# Binding a Thioredoxin Along a Strand Edge and Its Charged Flank

How does an antibody hold a surface that offers exposed backbone, hydrophobic side chains and arginines side by side? Burying the greasy parts is favorable, but each polar group stripped of water needs a new partner. That was the problem posed by this thioredoxin from Micromonosporaceae.

Target sequence: MTLLAYFSAPWCAPCRKFGPLLTAEAQARGLSVQRFDVDRDARTSAQNGITSVPTVLVWRDGQVVDRFGQLPPAALRERLEAACGR

Starting antibody Fv: VH: QVQLVQSGAEVKKPGSSVKVSCKASGGTLIIHAISWVRQAPGQGLEWMGWIFPFLRSDNYAQKFQGRVIITADESSNTAYMELNSLKSEDTAVYYCAKDLAADPGLPEGEYGLGFDIWGQGTMVTVSS VL: DIVLTQTPLSLPVSLGDQASISCRSSQSLVYSDGNTYLHWYLQKPGQSPKLLIYKVSNRASGVPDRFSGSGSGTDFTLKISRVEAEDLGVYFCSQDLSKSSITFGAGTKLELK

Folding the sequences together gives this model.
């Protein structure tokens, strides 16, 4: 099972554009996205080593297999295709 | 709709442990935050902790730190709460509850909007 | 921990009455996203709690419009415009401003006088 964890914050200007892009591209591939706020979800964020936003973790079979920040659309699509390809 | 069904009532002696189960149906457990909340007879609600099984993340209320263990089993779609070193004041109904969180793979939704689905409760009685 | 103080602890009513329940927080429940993280639950006799109102004033699915929530910052009110028999039980406010410390008020018992 492949799942995406998306960490953001209200003060994160890049997140306003990247969040909708990520959601659309993940949905096109049938990938689930769980959203987290680094301040309200501070413990979860710390436990997963989140130090900047936006950050996406790709989980596959109980392990983090990819981690990335804001990406342009083409690069994002490549990362999400790789997440599906395993 | 997700439904949460809990294991049956238990009678325990002081100093022992109890493990209550919370099985989800109509949805996948691992993508949700699952909390445990208890209620002593005639009293209010007390949050014990939560687990995010997906992220292997957990947190416990300070009062229960060191005595409670919350886990999840993805294959059986079940969460568990284990409370150790039981005392008579641990006599309570124990509930599991799902956070009203943004649904995975859906448009951006609000997250952390309270507990929208609750299990039926499990009475744990601790008596000597 | 954020302390939630509910008043009254017991509210005797007749059917058809208006009812008003107060919840006061020891600190502001407003987050930097502009939302206020205060919720209301009803626990009917012998049942699990049920979400009524989330984020101060939003009714959960299936909750009748006779229930309304209001308030700001630290002071919150739940109103029932015309109490029906199925509304009897214990009302709890709750906050989850931080997911690391979730708390509940002590409850207000709505009961027939």
């Amino acid at each position: 099972m492949t799942l995406l964890a998306y960490f953001s914050a209200p003060w994160c200007a890049p997140c306003r554009k990247f969040g909708p892009l990520l959601t659309a591209e993940a949905q096109a591939r049938g990938l689930s996205v769980q959203r987290f706020d680094v301040d309200r979800d501070a413990r979860t964020s710390a436990q997963n080593g989140i130090t900047s936003v936006p950050t996406v973790l790709v989980w596959r079979d109980g392990q983090v297999v990819d981690r990335f920040g804001q990406l342009p659309p083409a690069a994002l699509r490549e990362r999400l295709e790789a997440a599906c390809g395993r | 709709q997700v439904q949460l069904v809990q294991s049956g009532a238990e009678v325990k002696k002081p100093g022992s442990s109890v493990k209550v189960s919370c099985k989800a149906s109509g949805g996948t457990l691992i993508i949700h935050a699952i909390s445990w909340v208890r209620q002593a007879p005639g009293q209010g609600l007390e949050w014990m902790g939560w687990i995010f099984p997906f992220l292997r993340s957990d947190n416990y209320a300070q009062k229960f730190q060191g005595r409670v263990i919350i886990t999840a089993d993805e294959s059986s779609n079940t969460a568990y709460m284990e409370l150790n070193s039981l005392k008579s004041e641990d006599t309570a109904v124990y509930y599991c509850a799902k956070d009203l969180a943004a649904d995975p793979g859906l448009p951006e939704g609000e997250y952390g909007l309270g507990f929208d689905i609750w299990g039926q409760g499990t009475m744990v009685t601790v008596s000597s | 921990d954020i302390v939630l103080t509910q008043t009254p602890l017991s509210l005797p009513v007749s059917l058809g009455d208006q009812a008003s329940i107060s919840c006061r927080s020891s600190q502001s429940l407003v987050y930097s996203d502009g939302n206020t993280y205060l919720h209301w639950y009803l626990q009917k006799p012998g049942q699990s709690p049920k979400l009524l109102i989330y984020k101060v004033s939003n009714r959960a699915s299936g909750v009748p419009d006779r229930f309304s929530g209001s308030g700001s910052g630290t002071d919150f009110t739940l109103k029932i415009s015309r109490v029906e028999a199925e509304d009897l039980g214990v009302y709890f406010c709750s906050q989850d401003l931080s997911k690391s410390s979730i708390t509940f008020g002590a409850g207000t018992k709505l009961e027939l006088k």

All structures and binding effects here were predicted by computation, and none was measured. Binder residues carry VH or VL, numbered sequentially along each chain, and unprefixed residues belong to the target. Each variant was built on the best design so far, the incumbent, and replaced it only if predicted to be better.

## The strand at Arg35 and the neighboring helix

We began with VH p.Glu108Val/p.Glu110Asp/p.Tyr111His and VL p.Lys99Arg. VH Glu108 lay against Arg35, VH Glu110 had no lasting partner, VH Tyr111 hydrogen-bonded to Arg40 through its backbone, and VL Lys99 met Arg40 and Asp41. With these mutations, the binder was predicted to hold the target more firmly, and all were kept. VH Val108 touched Thr23, Val33 and Arg35, VH Asp110 formed a salt bridge with Arg35, VH His111 met Phe36, and VL Arg99 still paired with Asp41. Better packing and charge pairing around Arg35 probably contributed.

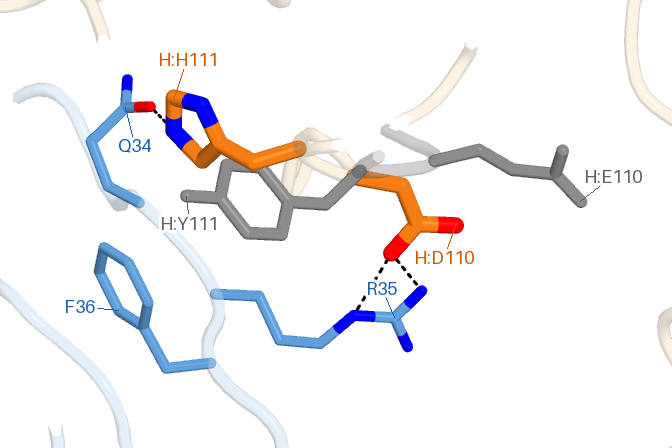
VH p.Tyr111His/p.Glu110Asp near Gln34, Arg35 and Phe36, with the old binder overlaid on the new pose, old side chains gray, new ones orange and target residues blue. Dashes in these pictures mark polar contacts in a single prediction; a bond that most other predictions lack is treated as absent in the text.

Next came VH p.Asp58Asn, at an aspartate that paired with Arg43 and hydrogen-bonded to Gln47. The variant's modelled grip neither tightened nor loosened. Asparagine kept a backbone bond to Gln47 but released Arg43, suggesting that this salt bridge was worth little.

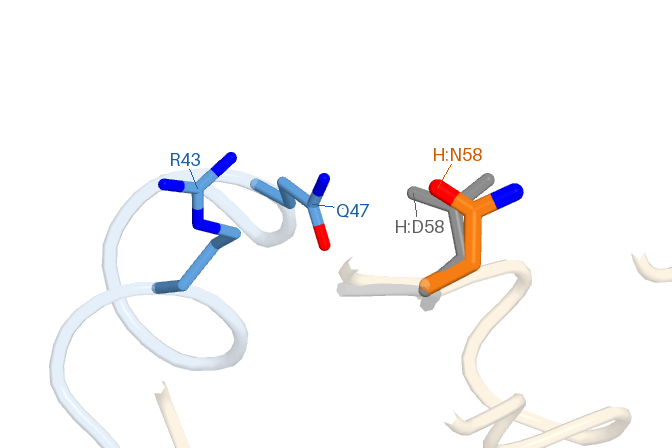
VH p.Asp58Asn beside Arg43 and Gln47.

In VH p.Leu55Val/p.Pro107Asn, the leucine had rested on Phe36, Thr44 and Trp59, while the proline grazed Gln27. Applied to the incumbent, the pair was predicted to favor binding and was adopted. Valine retained Phe36 and Trp59, and asparagine bonded backbone to backbone with Val33. Unlike proline, asparagine has a backbone NH and more freedom, which may have suited the strand edge.

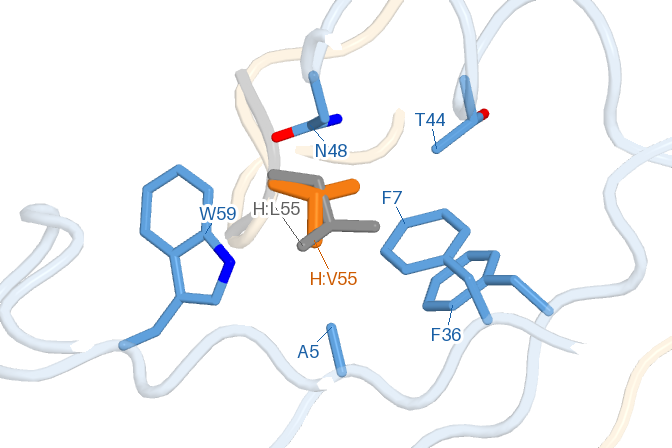
VH p.Leu55Val among Phe36, Thr44, Asn48 and Trp59.

Then came VH p.Val55Leu/p.Leu106Ser/p.Asn107Pro/p.Val108Glu. In order, the outgoing residues touched Phe36 and Trp59, brushed Gln27, bonded to Val33, and leaned on Arg35. Once these mutations were made, binding was expected to be poorer. VH Pro107 bonded to Arg35 instead of Val33, while VH Gly109 and VH Asp110 lost their bonds to Arg35. CDR-H3 had apparently slipped against the strand.

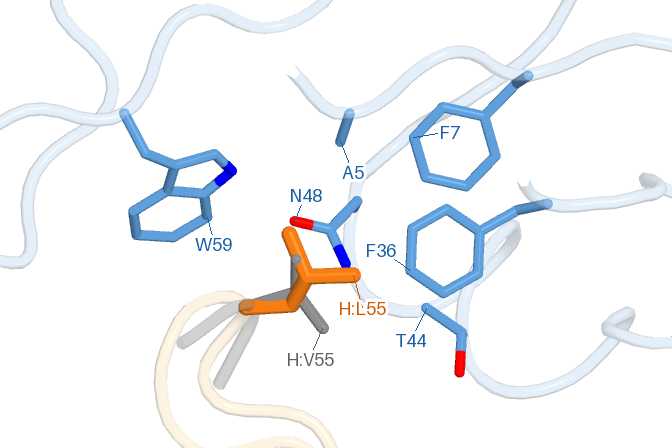
VH p.Val55Leu with Phe36, Thr44, Asn48 and Trp59.

VH p.Ala102Gly/p.Leu106Ser/p.Gly109Ile arrived with VL p.Val30Leu. VH Gly109 paired with the backbone of Val33 and Arg35, VH Leu106 skimmed Gln27, and the others had no persistent contact. Computed against the incumbent, the outcome was positive for binding, and the set was carried forward. VH Ile109 preserved the pairing and covered Ser32 and Gln34, while VH Asn107 reached the backbone of Thr23 and Leu31. Isoleucine favors extended backbone, so it plausibly steadied this segment, though it was not tested alone here.

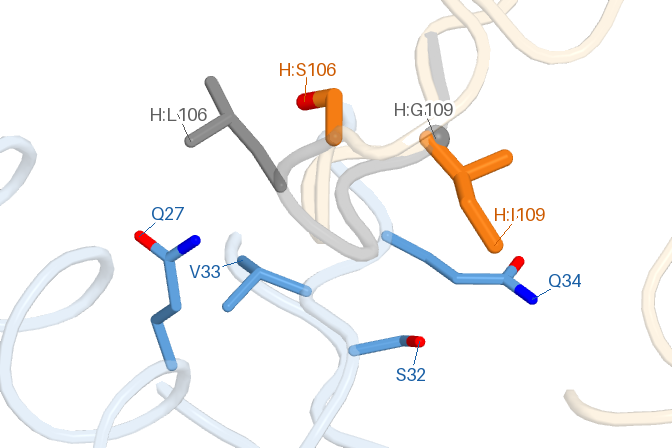
VH p.Gly109Ile/p.Leu106Ser near Gln27, Ser32, Val33 and Gln34.

## The polar rim, from Gln27 to Gln47

The next variant combined VH p.Phe54Tyr/p.Ser57Glu/p.Asn107Ile with VL p.Tyr37Phe. VH Phe54 sat on Leu3 and Trp59, VH Ser57 bonded to Thr44 and Gln47, VH Asn107 held Thr23 and Leu31, and VL Tyr37 flanked Arg40. With these mutations, the modelled binder held the target far less firmly. Both aromatic replacements kept their packing, but VH Ile107 lost the bonds to Thr23 and Leu31, and VH Glu57 lost Gln47. Those polar losses were likely causes, although their shares could not be separated.

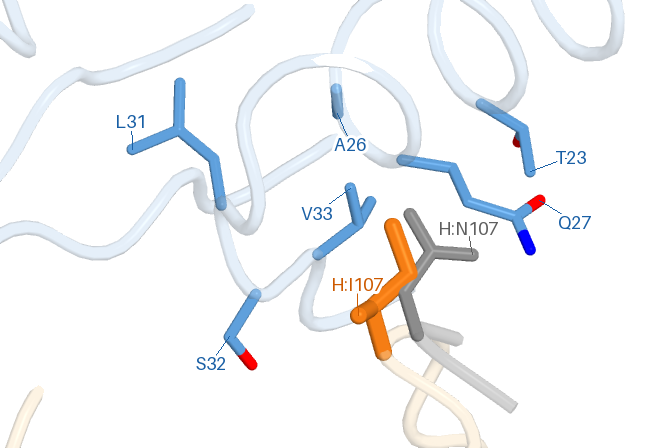
VH p.Asn107Ile among Thr23, Ala26, Gln27, Leu31 and Val33.

VH p.His111Tyr changed a ring lying against Phe36. This variant's predicted grip loosened. Tyrosine kept Phe36 and even added a hydrogen bond to Gln34, while VL Asp33 left Pro10. The contacts did not readily explain the result.

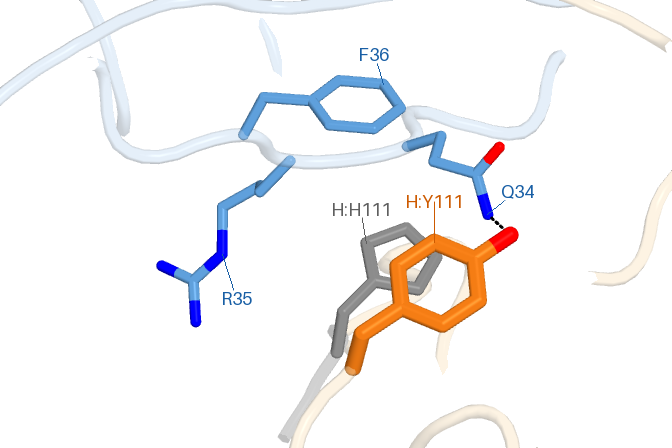
VH p.His111Tyr beside Gln34, Arg35 and Phe36.

VL p.Tyr31His replaced a tyrosine that touched Pro10, Asp37 and Arg40. Applied to the incumbent, it was computed to be binding-neutral. Histidine gave up Pro10 but still bonded to Asp37 and lay against Arg40, so the smaller polar ring seemed sufficient.

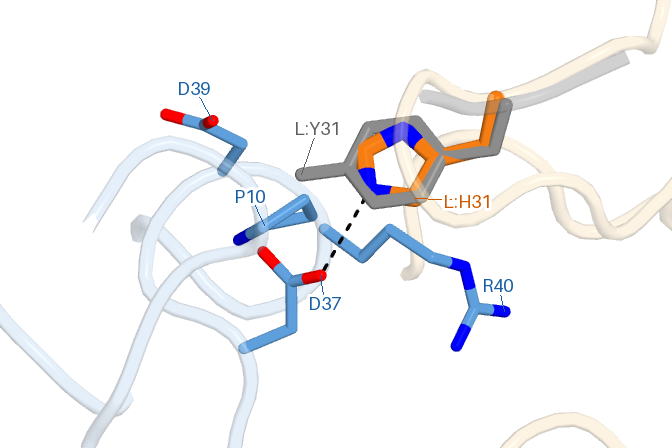
VL p.Tyr31His with Pro10, Asp37, Asp39 and Arg40.

In VH p.Ser57Tyr/p.Ile109Val, the serine had bonded to Thr44 and Gln47, and the isoleucine had covered Ser32 and Gln34. With both changes made, binding was expected to be poorer. Tyrosine traded those bonds for contact with Asn48 and Trp59, and valine no longer reached Ser32. Either loss could have mattered.

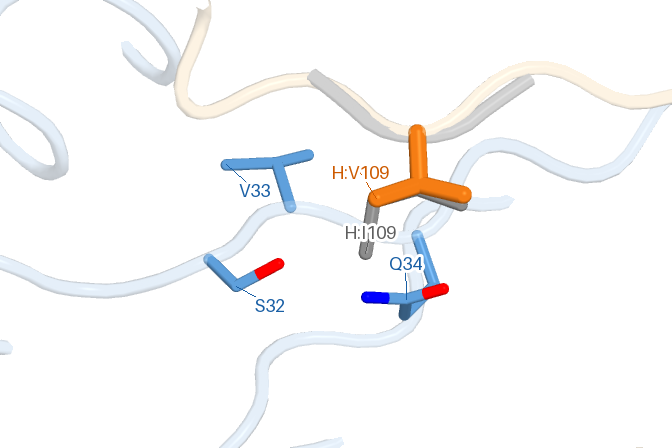
VH p.Ile109Val against Ser32, Val33 and Gln34.

VL p.Ser32Gly altered a residue that only brushed Pro10. Computed against the incumbent, the outcome was flat. Glycine made the same glancing contact, so the hydroxyl had probably contributed little.

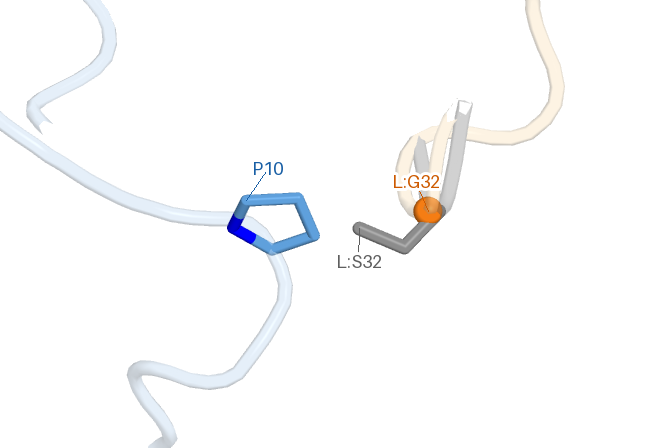
VL p.Ser32Gly near Pro10.

We then saw VH p.Ser57Asn/p.Asp110Glu with VL p.Tyr37His/p.Ser100Glu. VH Ser57 engaged Thr44 and Gln47, VH Asp110 paired with Arg35, VL Tyr37 touched Arg40, and VL Ser100 had no regular partner. With these mutations, the binder was predicted to hold the target less firmly. VH Glu110 kept its salt bridge, VL His37 bonded to Arg40 and VL Glu100 reached Arg43, but VH Asn57 missed Gln47. Perhaps only a small side chain fitted there, though no variant isolated that position.

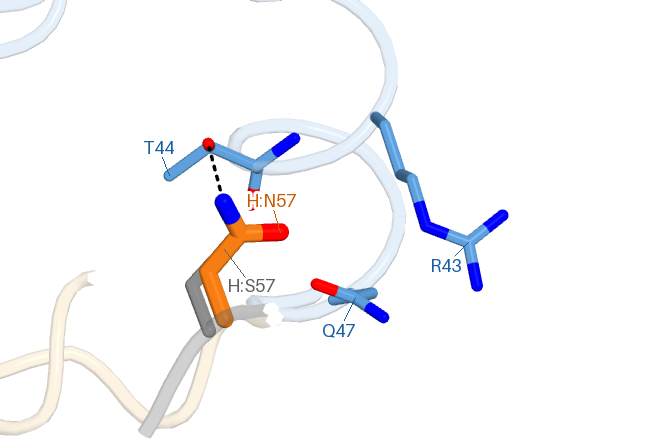
VH p.Ser57Asn beside Arg43, Thr44 and Gln47.

## CDR-H3 and the arginines beyond the strand

VH p.Leu100Phe changed a residue with no sustained target contact. The variant's predicted grip tightened, and it became the incumbent. Phenylalanine also stayed off the target, but VH Gly112 gained a backbone bond to Arg40 as VL Arg99 lost its own. The benefit may have come indirectly, through the shape of the loop.

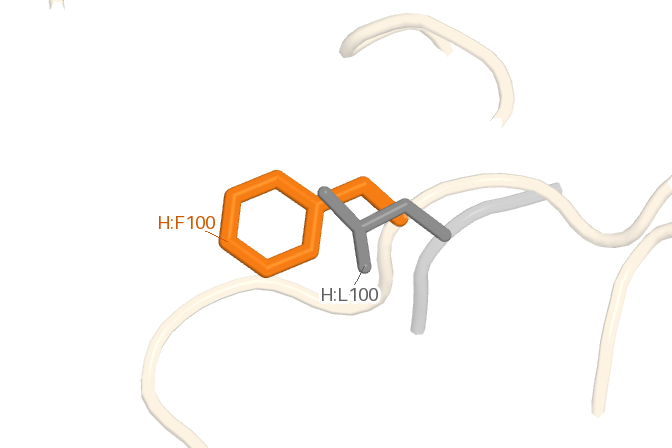
VH p.Leu100Phe, with no target residue close enough to draw.

VH p.Ile109Ala changed the residue that lay on Ser32 and paired with Val33 and Arg35. Applied to the incumbent, it disfavored binding in the prediction. Alanine kept the backbone pairing and touched Gln34, but lost Ser32. The larger, branched side chain therefore seemed to matter in its own right.

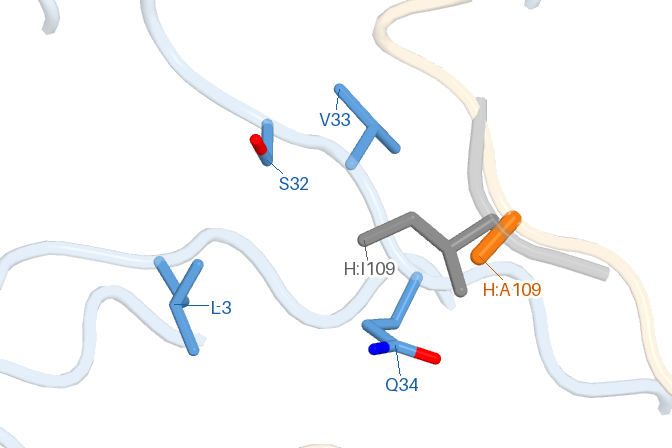
VH p.Ile109Ala near Leu3, Ser32, Val33 and Gln34.

VH p.Trp50Ile/p.Asn59Asp/p.Ile109Asp came with VL p.Asp33Glu. The old residues respectively grazed Thr44, touched Arg43, followed the strand, and met Pro10. Once these mutations were made, binding was expected to be poorer. VH Asp59 gained a salt bridge with Arg43, but the other new residues all disengaged. Burying a charge is costly, which may have pulled VH Asp109 off the strand.

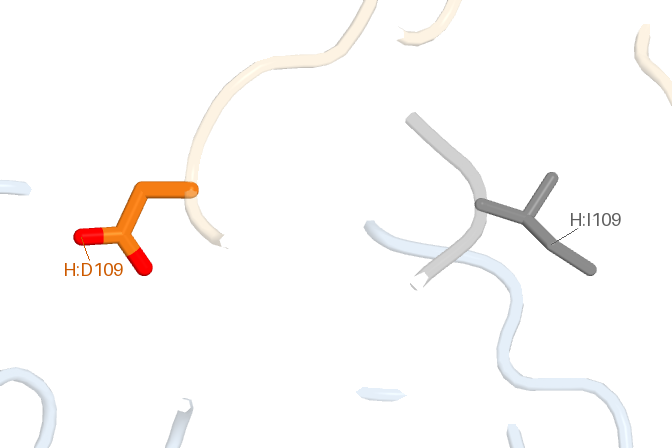
VH p.Ile109Asp, with the old binder overlaid on the new pose and no target residue near enough to draw.

VH p.Asn59Leu replaced an amide resting against Arg43. Computed against the incumbent, binding came out level. Leucine made the same contact, suggesting that this position did not need polarity.

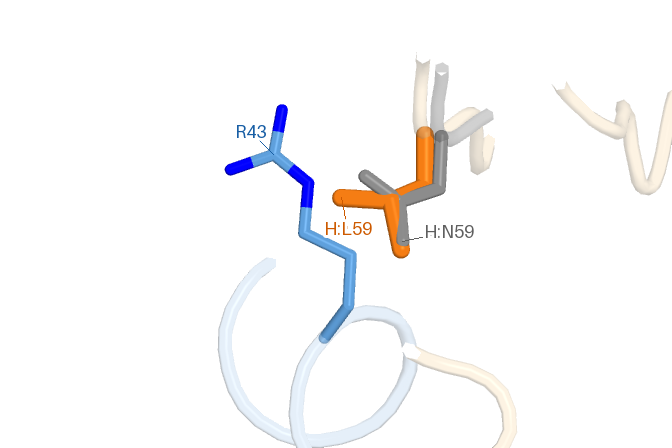
VH p.Asn59Leu beside Arg43.

VH p.Asn107Gln lengthened the side chain that bonded to the backbone of Thr23 and Leu31. With it, the modelled binder held the target less firmly. Glutamine touched Gln27 and Gly30 and kept the Val33 pairing, but lost Thr23 and Leu31. An extra methylene apparently carried the amide past its partners.

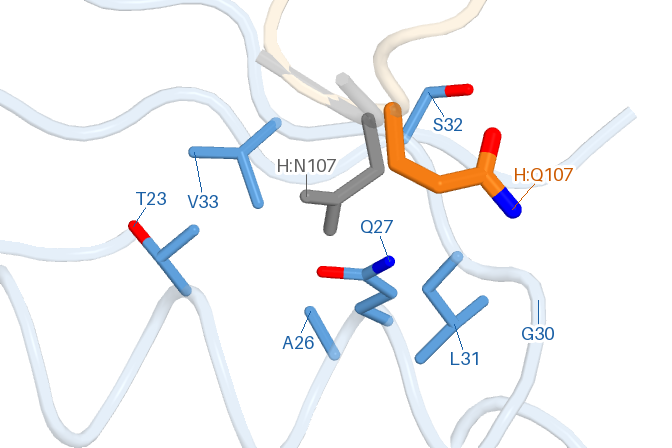
VH p.Asn107Gln among Thr23, Gln27, Gly30, Leu31 and Val33.

VL p.Asp96Leu changed a residue that held Arg40 by both backbone and charge. The variant's computed grip loosened. The backbone bond survived without the salt bridge, probably leaving an enclosed arginine short of a countercharge.

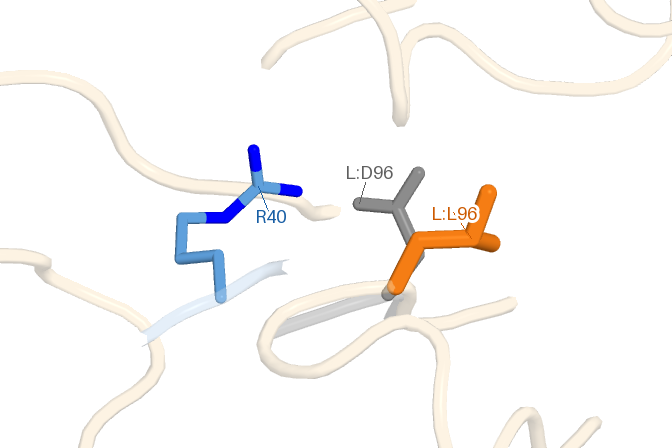
VL p.Asp96Leu beside Arg40.

VH p.Asp58Pro altered the aspartate that paired with Arg43 and whose backbone bonded to Arg43 and Gln47. Applied to the incumbent, it was predicted to disfavor binding strongly. Proline kept only Gln47, and contacts with Asn48, Ser32 and Phe36 were lost elsewhere. Asparagine had released Arg43 without predicted cost, so the likelier cause was proline's ring distorting CDR-H2.

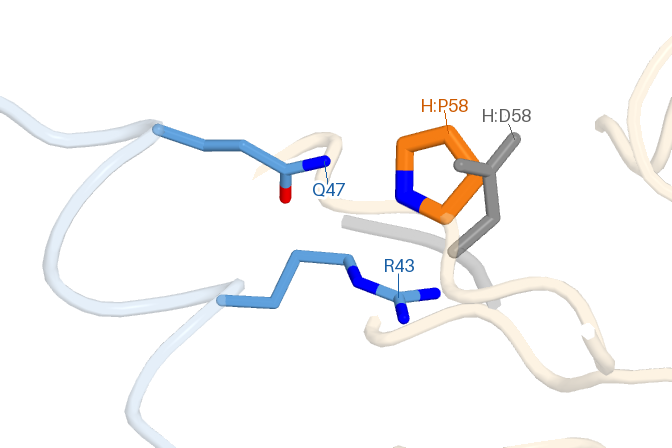
VH p.Asp58Pro with Arg43 and Gln47.

## The whole interface

The best design was the one completed by VH p.Leu100Phe, and it was predicted to bind far better than the start. It carried VH p.Leu55Val/p.Leu100Phe/p.Ala102Gly/p.Leu106Ser/p.Pro107Asn/p.Glu108Val/p.Gly109Ile/p.Glu110Asp/p.Tyr111His and VL p.Val30Leu/p.Lys99Arg.

Final sequence: VH: QVQLVQSGAEVKKPGSSVKVSCKASGGTLIIHAISWVRQAPGQGLEWMGWIFPFVRSDNYAQKFQGRVIITADESSNTAYMELNSLKSEDTAVYYCAKDFAGDPGSNVIDHGLGFDIWGQGTMVTVSS VL: DIVLTQTPLSLPVSLGDQASISCRSSQSLLYSDGNTYLHWYLQKPGQSPKLLIYKVSNRASGVPDRFSGSGSGTDFTLKISRVEAEDLGVYFCSQDLSRSSITFGAGTKLELK

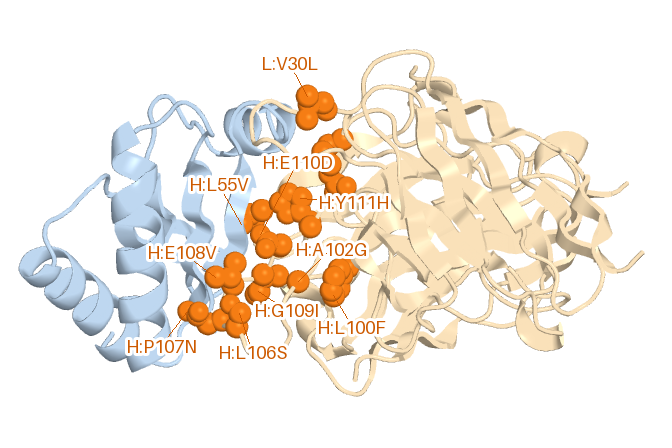
The final complex, with the target pale blue, the binder pale orange and side chains that differ from the start as orange spheres.

So what did this target want? The predictions favored a CDR-H3 paired with the backbone of Val33 and Arg35, using a short amide at VH 107, a bulky branched hydrophobe at VH 109 and histidine over tyrosine at VH 111, supported by phenylalanine at VH 100. They also favored an acid at VL 96 for Arg40. On weaker evidence from combined mutations, they preferred valines at VH 55 and VH 108, an acid at VH 110 facing Arg35, and a small hydroxyl at VH 57 for Thr44 and Gln47.

VH 59, VL 31 and VL 32 tolerated the replacements tried, and VH 58 could spare its charge. The predictions argued against proline at VH 58, a longer amide at VH 107, a trimmed or acidic side chain at VH 109, and leaving Arg40 without its acid.